How does a small protein grip a stretch of helices where greasy side chains lie among charged ones? Leucines and isoleucines offer surface to bury, but nearby lysines, arginines and aspartates need water or a partner. That was the problem posed by Mediator of RNA polymerase II transcription subunit 22 from Rhabditophanes sp. KR3021. Every structure and outcome here was computed, and nothing was measured in an assay.

The target sequence was: MQHSSATKPNATAKTTNKSHANKAMTIQDYKGRLKDNIKSINDNVAQILNCAKTSGPEESVANNTNKFAEYYTTRNEAATRAALILKSADELLRLTQDIKEFLVLRDFSFLTQTVKEAEQRCKTETDGVLVNYDNNVSAINGMIDDIDEEISQNFNLLY

The starting binder, a helical miniprotein of 87 residues, was: DDDDDDDDEELLSLLEKISEYLKEAAEILAALSGDESEEEKLEILSKVGLSKEEVKEISKNGGLKKAVKEFKKVYKETESLIEIIKS

Folding the sequences together gives this model.
Amino acid sequence: MQHSSATKPNATAKTTNKSHANKAMTIQDYKGRLKDNIKSINDNVAQILNCAKTSGPEESVANNTNKFAEYYTTRNEAATRAALILKSADELLRLTQDIKEFLVLRDFSFLTQTVKEAEQRCKTETDGVLVNYDNNVSAINGMIDDIDEEISQNFNLLY
Amino acid sequence: DDDDDDDDEELLSLLEKISEYLKEAAEILAALSGDESEEEKLEILSKVGLSKEEVKEISKNGGLKKAVKEFKKVYKETESLIEIIKS
């Protein structure tokens, strides 16, 4: 950074920086959602694996009663974790759809802004041409009036 | 135009990471649900230290099979979007 005003550029660059900042925050949101869903899926898979490994001691009688309770708990925990993994899959689908919508809206927004700027330029040029045309017509009418007045004066002088 | 190219490449990279993760997650979940081949199950399960009996108890959970189907659906949709962007 060399100059005191250079950390924030001019209005055009400031507008560009705001548009870039909004895009960067949106893309950063997508990255964060991916990381969060990856973490959630990995954590839930790890919990399913941990539940499977809690089938520790294999003693006979206590094992039968504890094994049934551990089996039921493991099955319920796995079902719960599977539902959370399914929810994360749905969130990844939505993320993919949001990225698709971002790309479509950006392409449409860029095209729309370009067309809007061309329309504004054409409108400005058209208004300028219309003003010049009106000025030219007024000037021509003024010259015609001057000529008509001069002709009328000449007729009067002759007569 | 330059901004569009940079954003497209960054978003394409993100979609490719999503697609790769979905493929890998579907493989792990399929192994846990009992859908994969025996060799693929053994390779994945040996990495996590589970026995075949432990996997059999987990694979009785129909919710994992539903999750695998959903991941495969999302994977296909993500790959389709990647193809559209690359074309």
């Amino acid at each position: 950074m060399q100059h005191s005003s250079a950390t924030k550029p001019n209005a055009t660059a400031k507008t560009t920086n705001k548009s870039h900042a909004n895009k960067a925050m949106t893309i950063q949101d997508y990255k964060g959602r991916l990381k969060d869903n990856i973490k959630s899926i990995n954590d839930n898979v790890a919990q399913i694996l941990n539940c499977a490994k809690t089938s520790g001691p294999e003693e006979s009688v206590a094992n039968n009663t504890n094994k049934f309770a551990e089996y039921y708990t493991t099955r319920n925990e796995a079902a719960t974790r599977a539902a959370l993994i399914l929810k994360s899959a749905d969130e990844l689908l939505r993320l993919t759809q949001d990225i698709k919508e971002f790309l479509v809206l950006r392409d449409f927004s860029f095209l729309t802004q370009t067309v809007k700027e061309a329309e504004q330029r054409c409108k400005t040029e058209t208004d300028g041409v219309l003003v010049n045309y009106d000025n030219n017509v007024s000037a021509i009418n003024g010259m015609i009036d001057d000529i008509d007045e001069e002709i009328s004066q000449n007729f009067n002088l002759l007569y | 135009d330059d901004d569009d190219d940079d954003d497209d490449e960054e978003l394409l990279s993100l979609l490719e990471k999503i697609s790769e993760y979905l493929k890998e997650a579907a493989e792990i979940l399929a192994a846990l649900s009992g859908d994969e081949s025996e060799e693929e199950k053994l390779e994945i399960l040996s990495k996590v230290g589970l026995s075949k009996e432990e996997v059999k108890e987990i694979s009785k959970n129909g919710g994992l099979k539903k999750a695998v189907k959903e991941f495969k659906k999302v994977y296909k949709e993500t790959e389709s979007l990647i193809e559209i962007i690359k074309s």

Its first and fourth helices supplied most of the contacts. Each mutant was compared with the parent sequence, meaning the best design up to that point.

The first mutant, I18W, was predicted to bind better. In the binder's first helix, isoleucine had touched the target's L34 and L95, whereas tryptophan lay against L34, I38 and L92. The broad ring probably covered this hydrophobic patch more fully. Elsewhere, binder E77 gained a salt bridge to target K100, while binder L11 lost several contacts. W18 was carried forward.

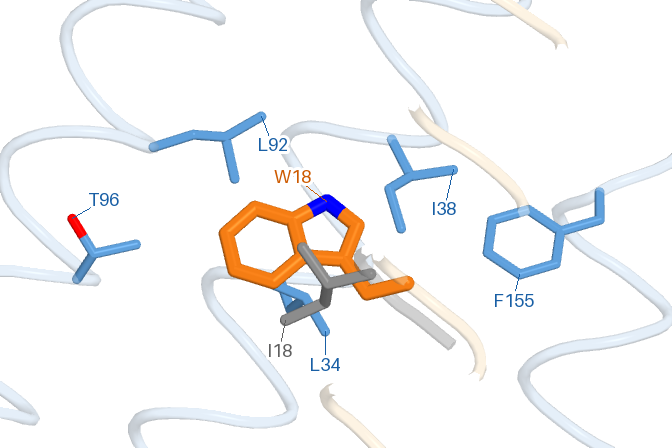
I18W near target L34, I38 and L92, with the old side chain in gray (overlaid on the new pose), the new one in orange and target residues in blue. Each close-up shows one of several predicted models, with close polar atoms joined by dashes; the text follows the consensus of the predictions, so the two can differ.

Next came E10L with A67Y, which ranked far worse and yielded no reliable model of the complex. Binder E10 had formed a salt bridge with target K31, which leucine cannot do. A67, in the fourth helix, had only grazed target I85 and L86, and tyrosine may have crowded them. Either edit could have been responsible.

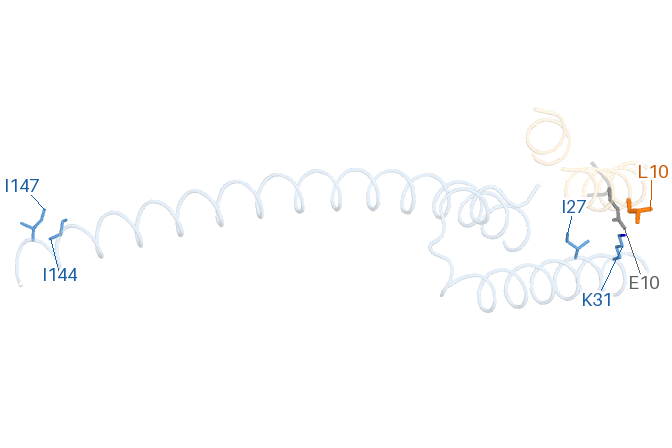
E10L beside target I27 and K31.

The pair L14I and L81H also ranked far worse, with no convincing placement on the target. Binder L14 had rested against target K31 and L34, and L81, in the fourth helix, against T96, I99 and K100. Isoleucine branches closer to the backbone and histidine is more polar, but this mutant could not separate those effects.

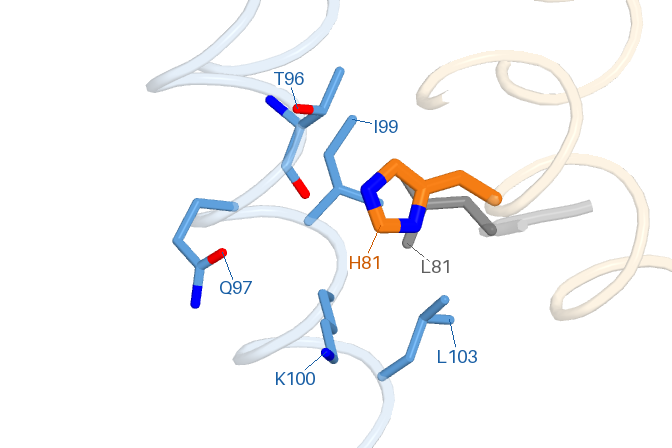
L81H among target T96, I99 and K100.

With E70D alone, the binder was predicted to bind far worse. The fourth-helix glutamate had leaned on target L86, and the aspartate version could not be positioned with confidence. A shorter side chain may have lost that packing while keeping a negative charge near target D90. Aspartate is also less comfortable in a helix.

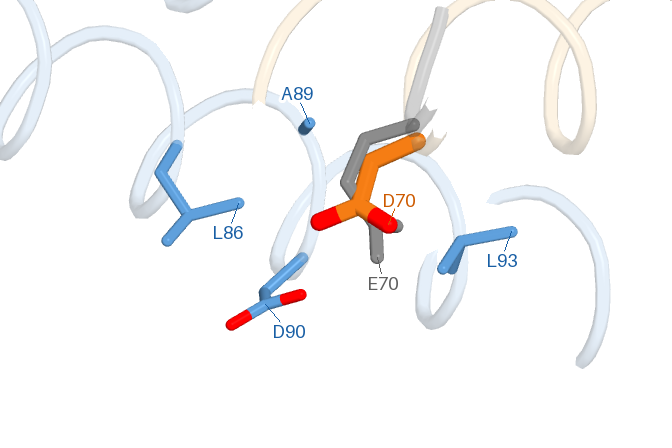
E70D near target L86, A89 and D90.

Combining L14R with L81W gave a mutant that ranked far worse, again without a dependable complex. Arginine would bring positive charge beside target K31, and tryptophan might be too bulky for the space by T96, I99 and K100. Neither explanation was tested separately.

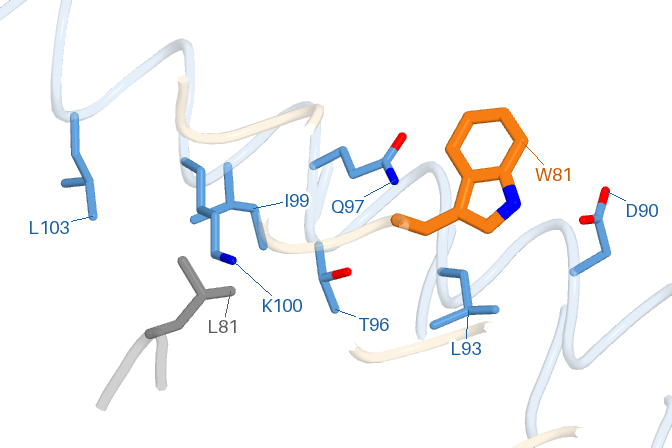
L81W, overlaid on the parent's pose, near target T96, I99 and K100.

L81H by itself ranked far worse, and its binding arrangement was likewise uncertain. This edit was thus enough to account for the earlier result with L14I, leaving that isoleucine unjudged. Target I99 and the hydrocarbon parts of T96 and K100 seemed to suit leucine better than a polar ring.

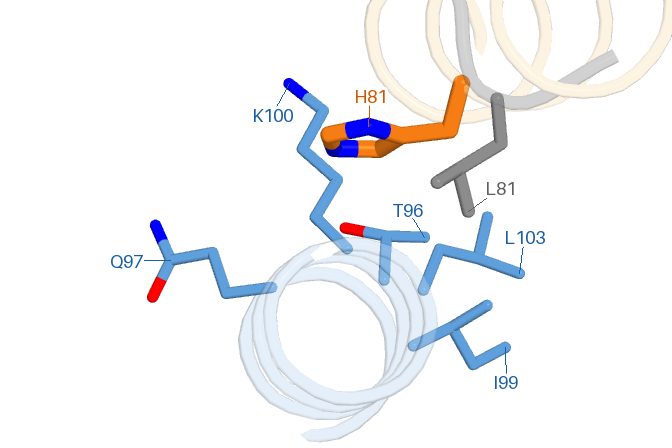
L81H, overlaid on the parent's pose, with target T96, I99 and K100.

L14M was predicted to bind better. Methionine touched the same target residues as leucine, K31 and L34, although the binder shifted on the target. A flexible, unbranched chain may have settled more easily there, but the contacts alone did not explain the gain. M14 joined the parent sequence.

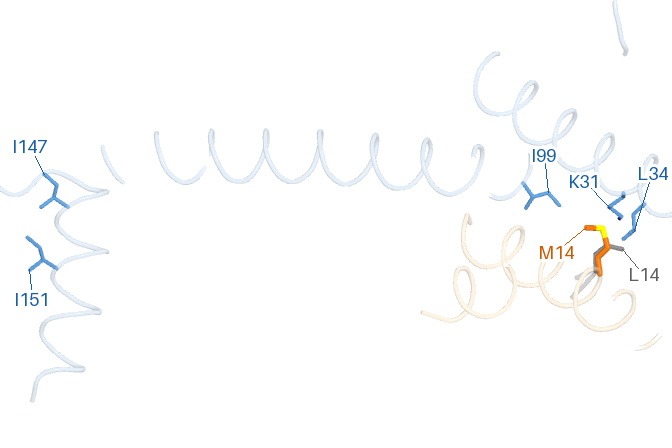
L14M against target K31 and L34.

Together, D7Y and L64W ranked far worse, leaving no trustworthy picture of the interface. Binder D7 had brushed target K23 and I27, while L64, in the fourth helix, had sat on A82. Losing an acid near a lysine could have hurt, as could forcing a large ring against alanine.

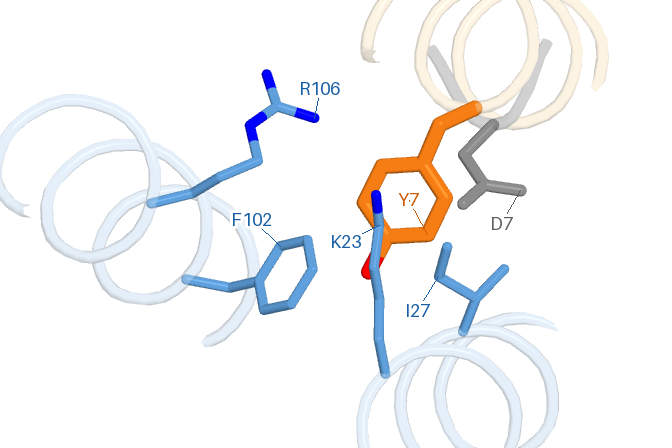
D7Y, overlaid on the parent's pose, near target K23 and I27.

The charge reversal K76E ranked about the same. Neither side chain at this fourth-helix position kept a lasting contact with the target, which probably explained the indifference. The parent sequence kept its lysine.

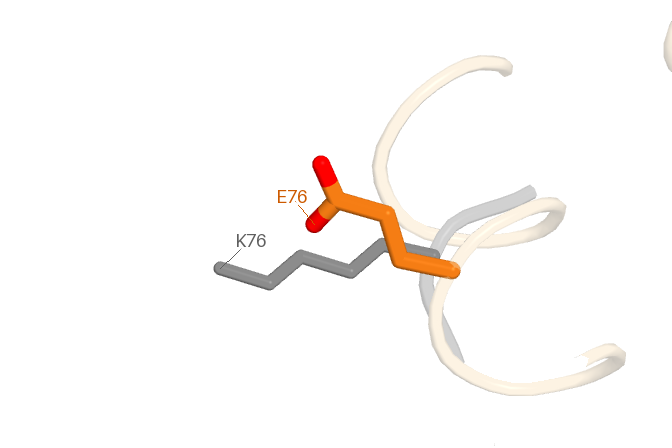
K76E, with no target residue close enough to be drawn.

A mutant carrying E54N and E70K was predicted to bind better. In the third helix, asparagine settled on target A52, which glutamate had only skimmed. Binder K70 kept the contact with L86, reached A89 and formed a salt bridge with D90. Binder E57 also gained a hydrogen bond to target Y71, and binder K73 met L93. A long, positive side chain at 70 made sense beside the aspartate result, though the credit could not be divided. Both edits were kept.

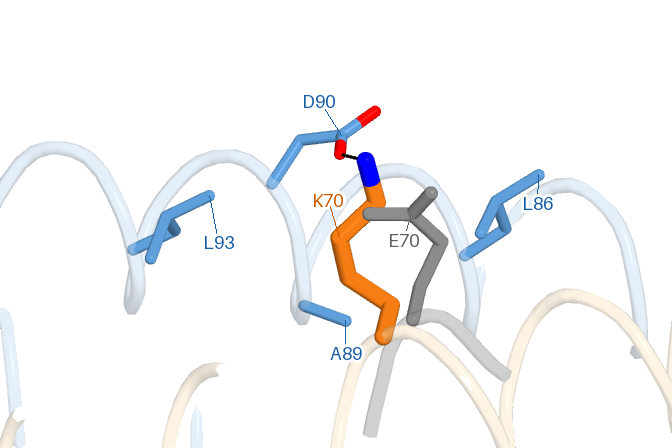
E70K with target L86, A89 and D90.

Y21F with E57P ranked better too. In the first helix, phenylalanine gave up tyrosine's hydrogen bond to target N42, but still touched I38 and N42 and added I41. In the third helix, proline lay against target Y71 and T74, sacrificing glutamate's hydrogen bond to Y71 and salt bridge to R75. Binder N61 also lost its hydrogen bond to the backbone of target A78. Nonpolar packing apparently outweighed these losses, perhaps because exposed polar pairs compete with water. Both edits entered the parent sequence, their separate contributions unknown.

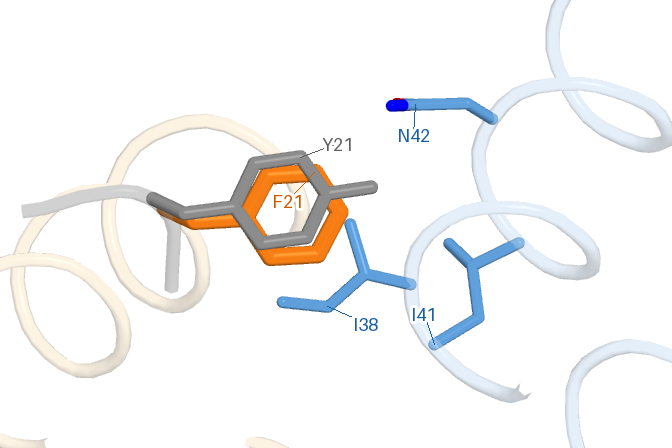
Y21F beside target I38, I41 and N42.

Predicted binding was essentially unchanged by K66E. Both side chains rested on target L86 from the fourth helix, suggesting that the hydrocarbon stem mattered more than the charged tip. The edit was not retained.

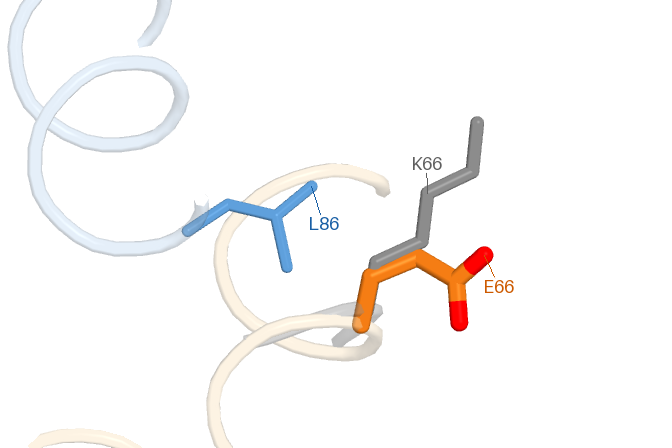
K66E next to target L86.

N54K was predicted to bind worse. Where asparagine had sat against target A52, lysine made only glancing contact with A52 and K53, possibly repelled by the latter. Binder V48, L50 and P57 also lost contacts with target L49, A52 and Y71, respectively, so the whole region seemed to loosen. N54 stayed.

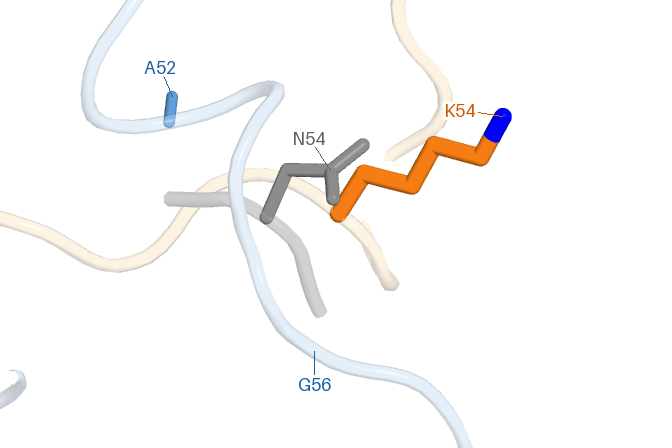
N54K near target A52 and G56.

The L11I mutant ranked about level with the parent sequence. Isoleucine preserved this first-helix contact with target I27 and added F102, yet the extra contact brought no clear benefit. Leucine remained.

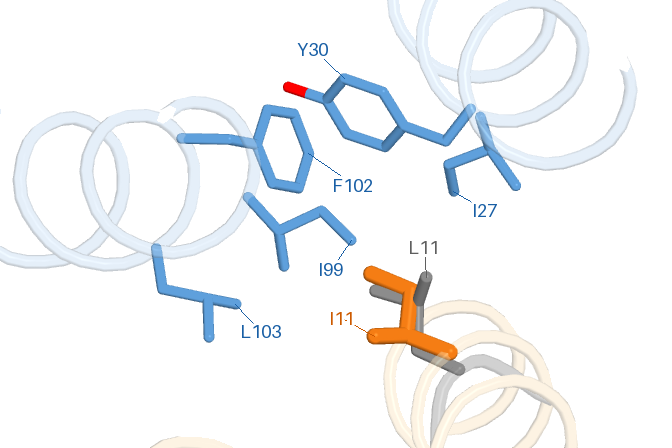
L11I among target I27, Y30 and F102.

For L29Q, the prediction was far worse binding. This first-helix leucine had packed against target I85, whereas glutamine scarcely reached V45 and I85. A polar amide was probably a poor exchange on a surface offering it no side-chain hydrogen bonds.

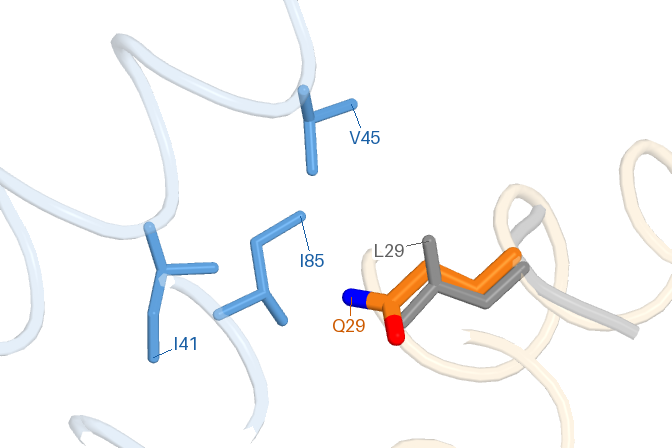
L29Q near target I41, V45 and I85.

W18F ranked better. In the parent sequence, tryptophan now lay on target L34, L92 and T96, and phenylalanine kept the two leucines while trading T96 for I38. Binder F21 lost touch with target N42, and N54 with A52. The smaller, wholly nonpolar ring perhaps fitted the patch more neatly, and it was kept.

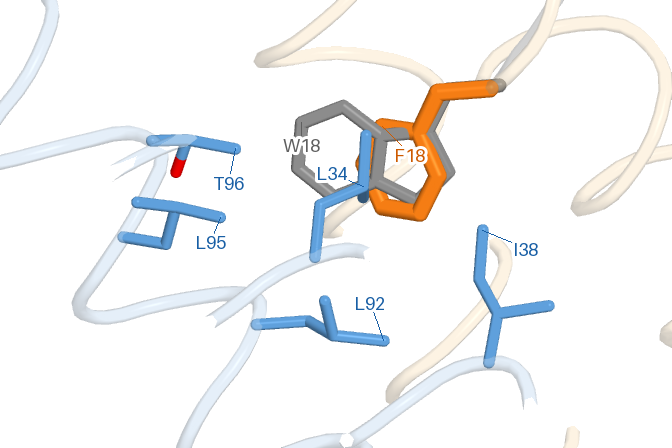
W18F among target L34, I38, L92 and T96.

That mutant was the best overall. It carried L14M, I18F, Y21F, E54N, E57P and E70K, ranked far better than the start, and had a confidently modelled interface.

Its sequence was: DDDDDDDDEELLSMLEKFSEFLKEAAEILAALSGDESEEEKLEILSKVGLSKENVKPISKNGGLKKAVKKFKKVYKETESLIEIIKS

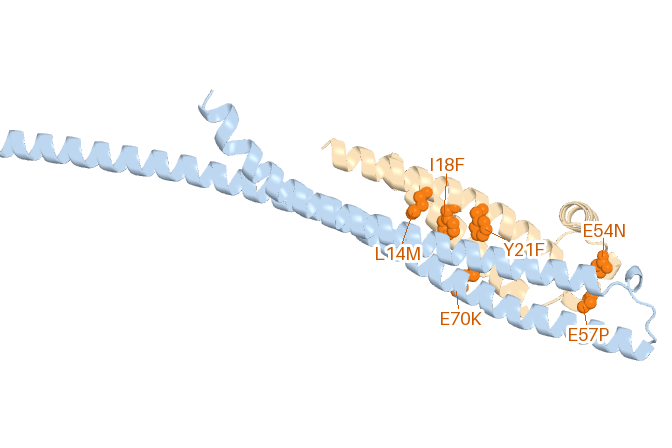
The final complex, with the target in pale blue, the binder in pale orange and side chains that differ from the start as orange spheres.

What, then, did this target want? The predictions favored a nonpolar strip along the binder's first helix: methionine at 14 against target K31 and L34, phenylalanine at 18 against L34, I38 and L92, and leucine at 29 against I85. On the fourth helix, they favored leucine at 81 beside target T96, I99 and K100. Binder F71 and V74 also packed against the target, but were never varied.

As parts of paired edits, the predictions favored phenylalanine at 21, proline at 57 against target Y71, asparagine at 54, and lysine at 70 facing target D90. Binder D4, D8 and E10 ended up paired with target K23, R106 and K31, while positions 11, 66 and 76 tolerated the edits tried. The predictions argued against glutamine at 29, histidine at 81, aspartate at 70 and lysine at 54, and less certainly against large rings at 7, 64, 67 and 81, which were tried only alongside other edits.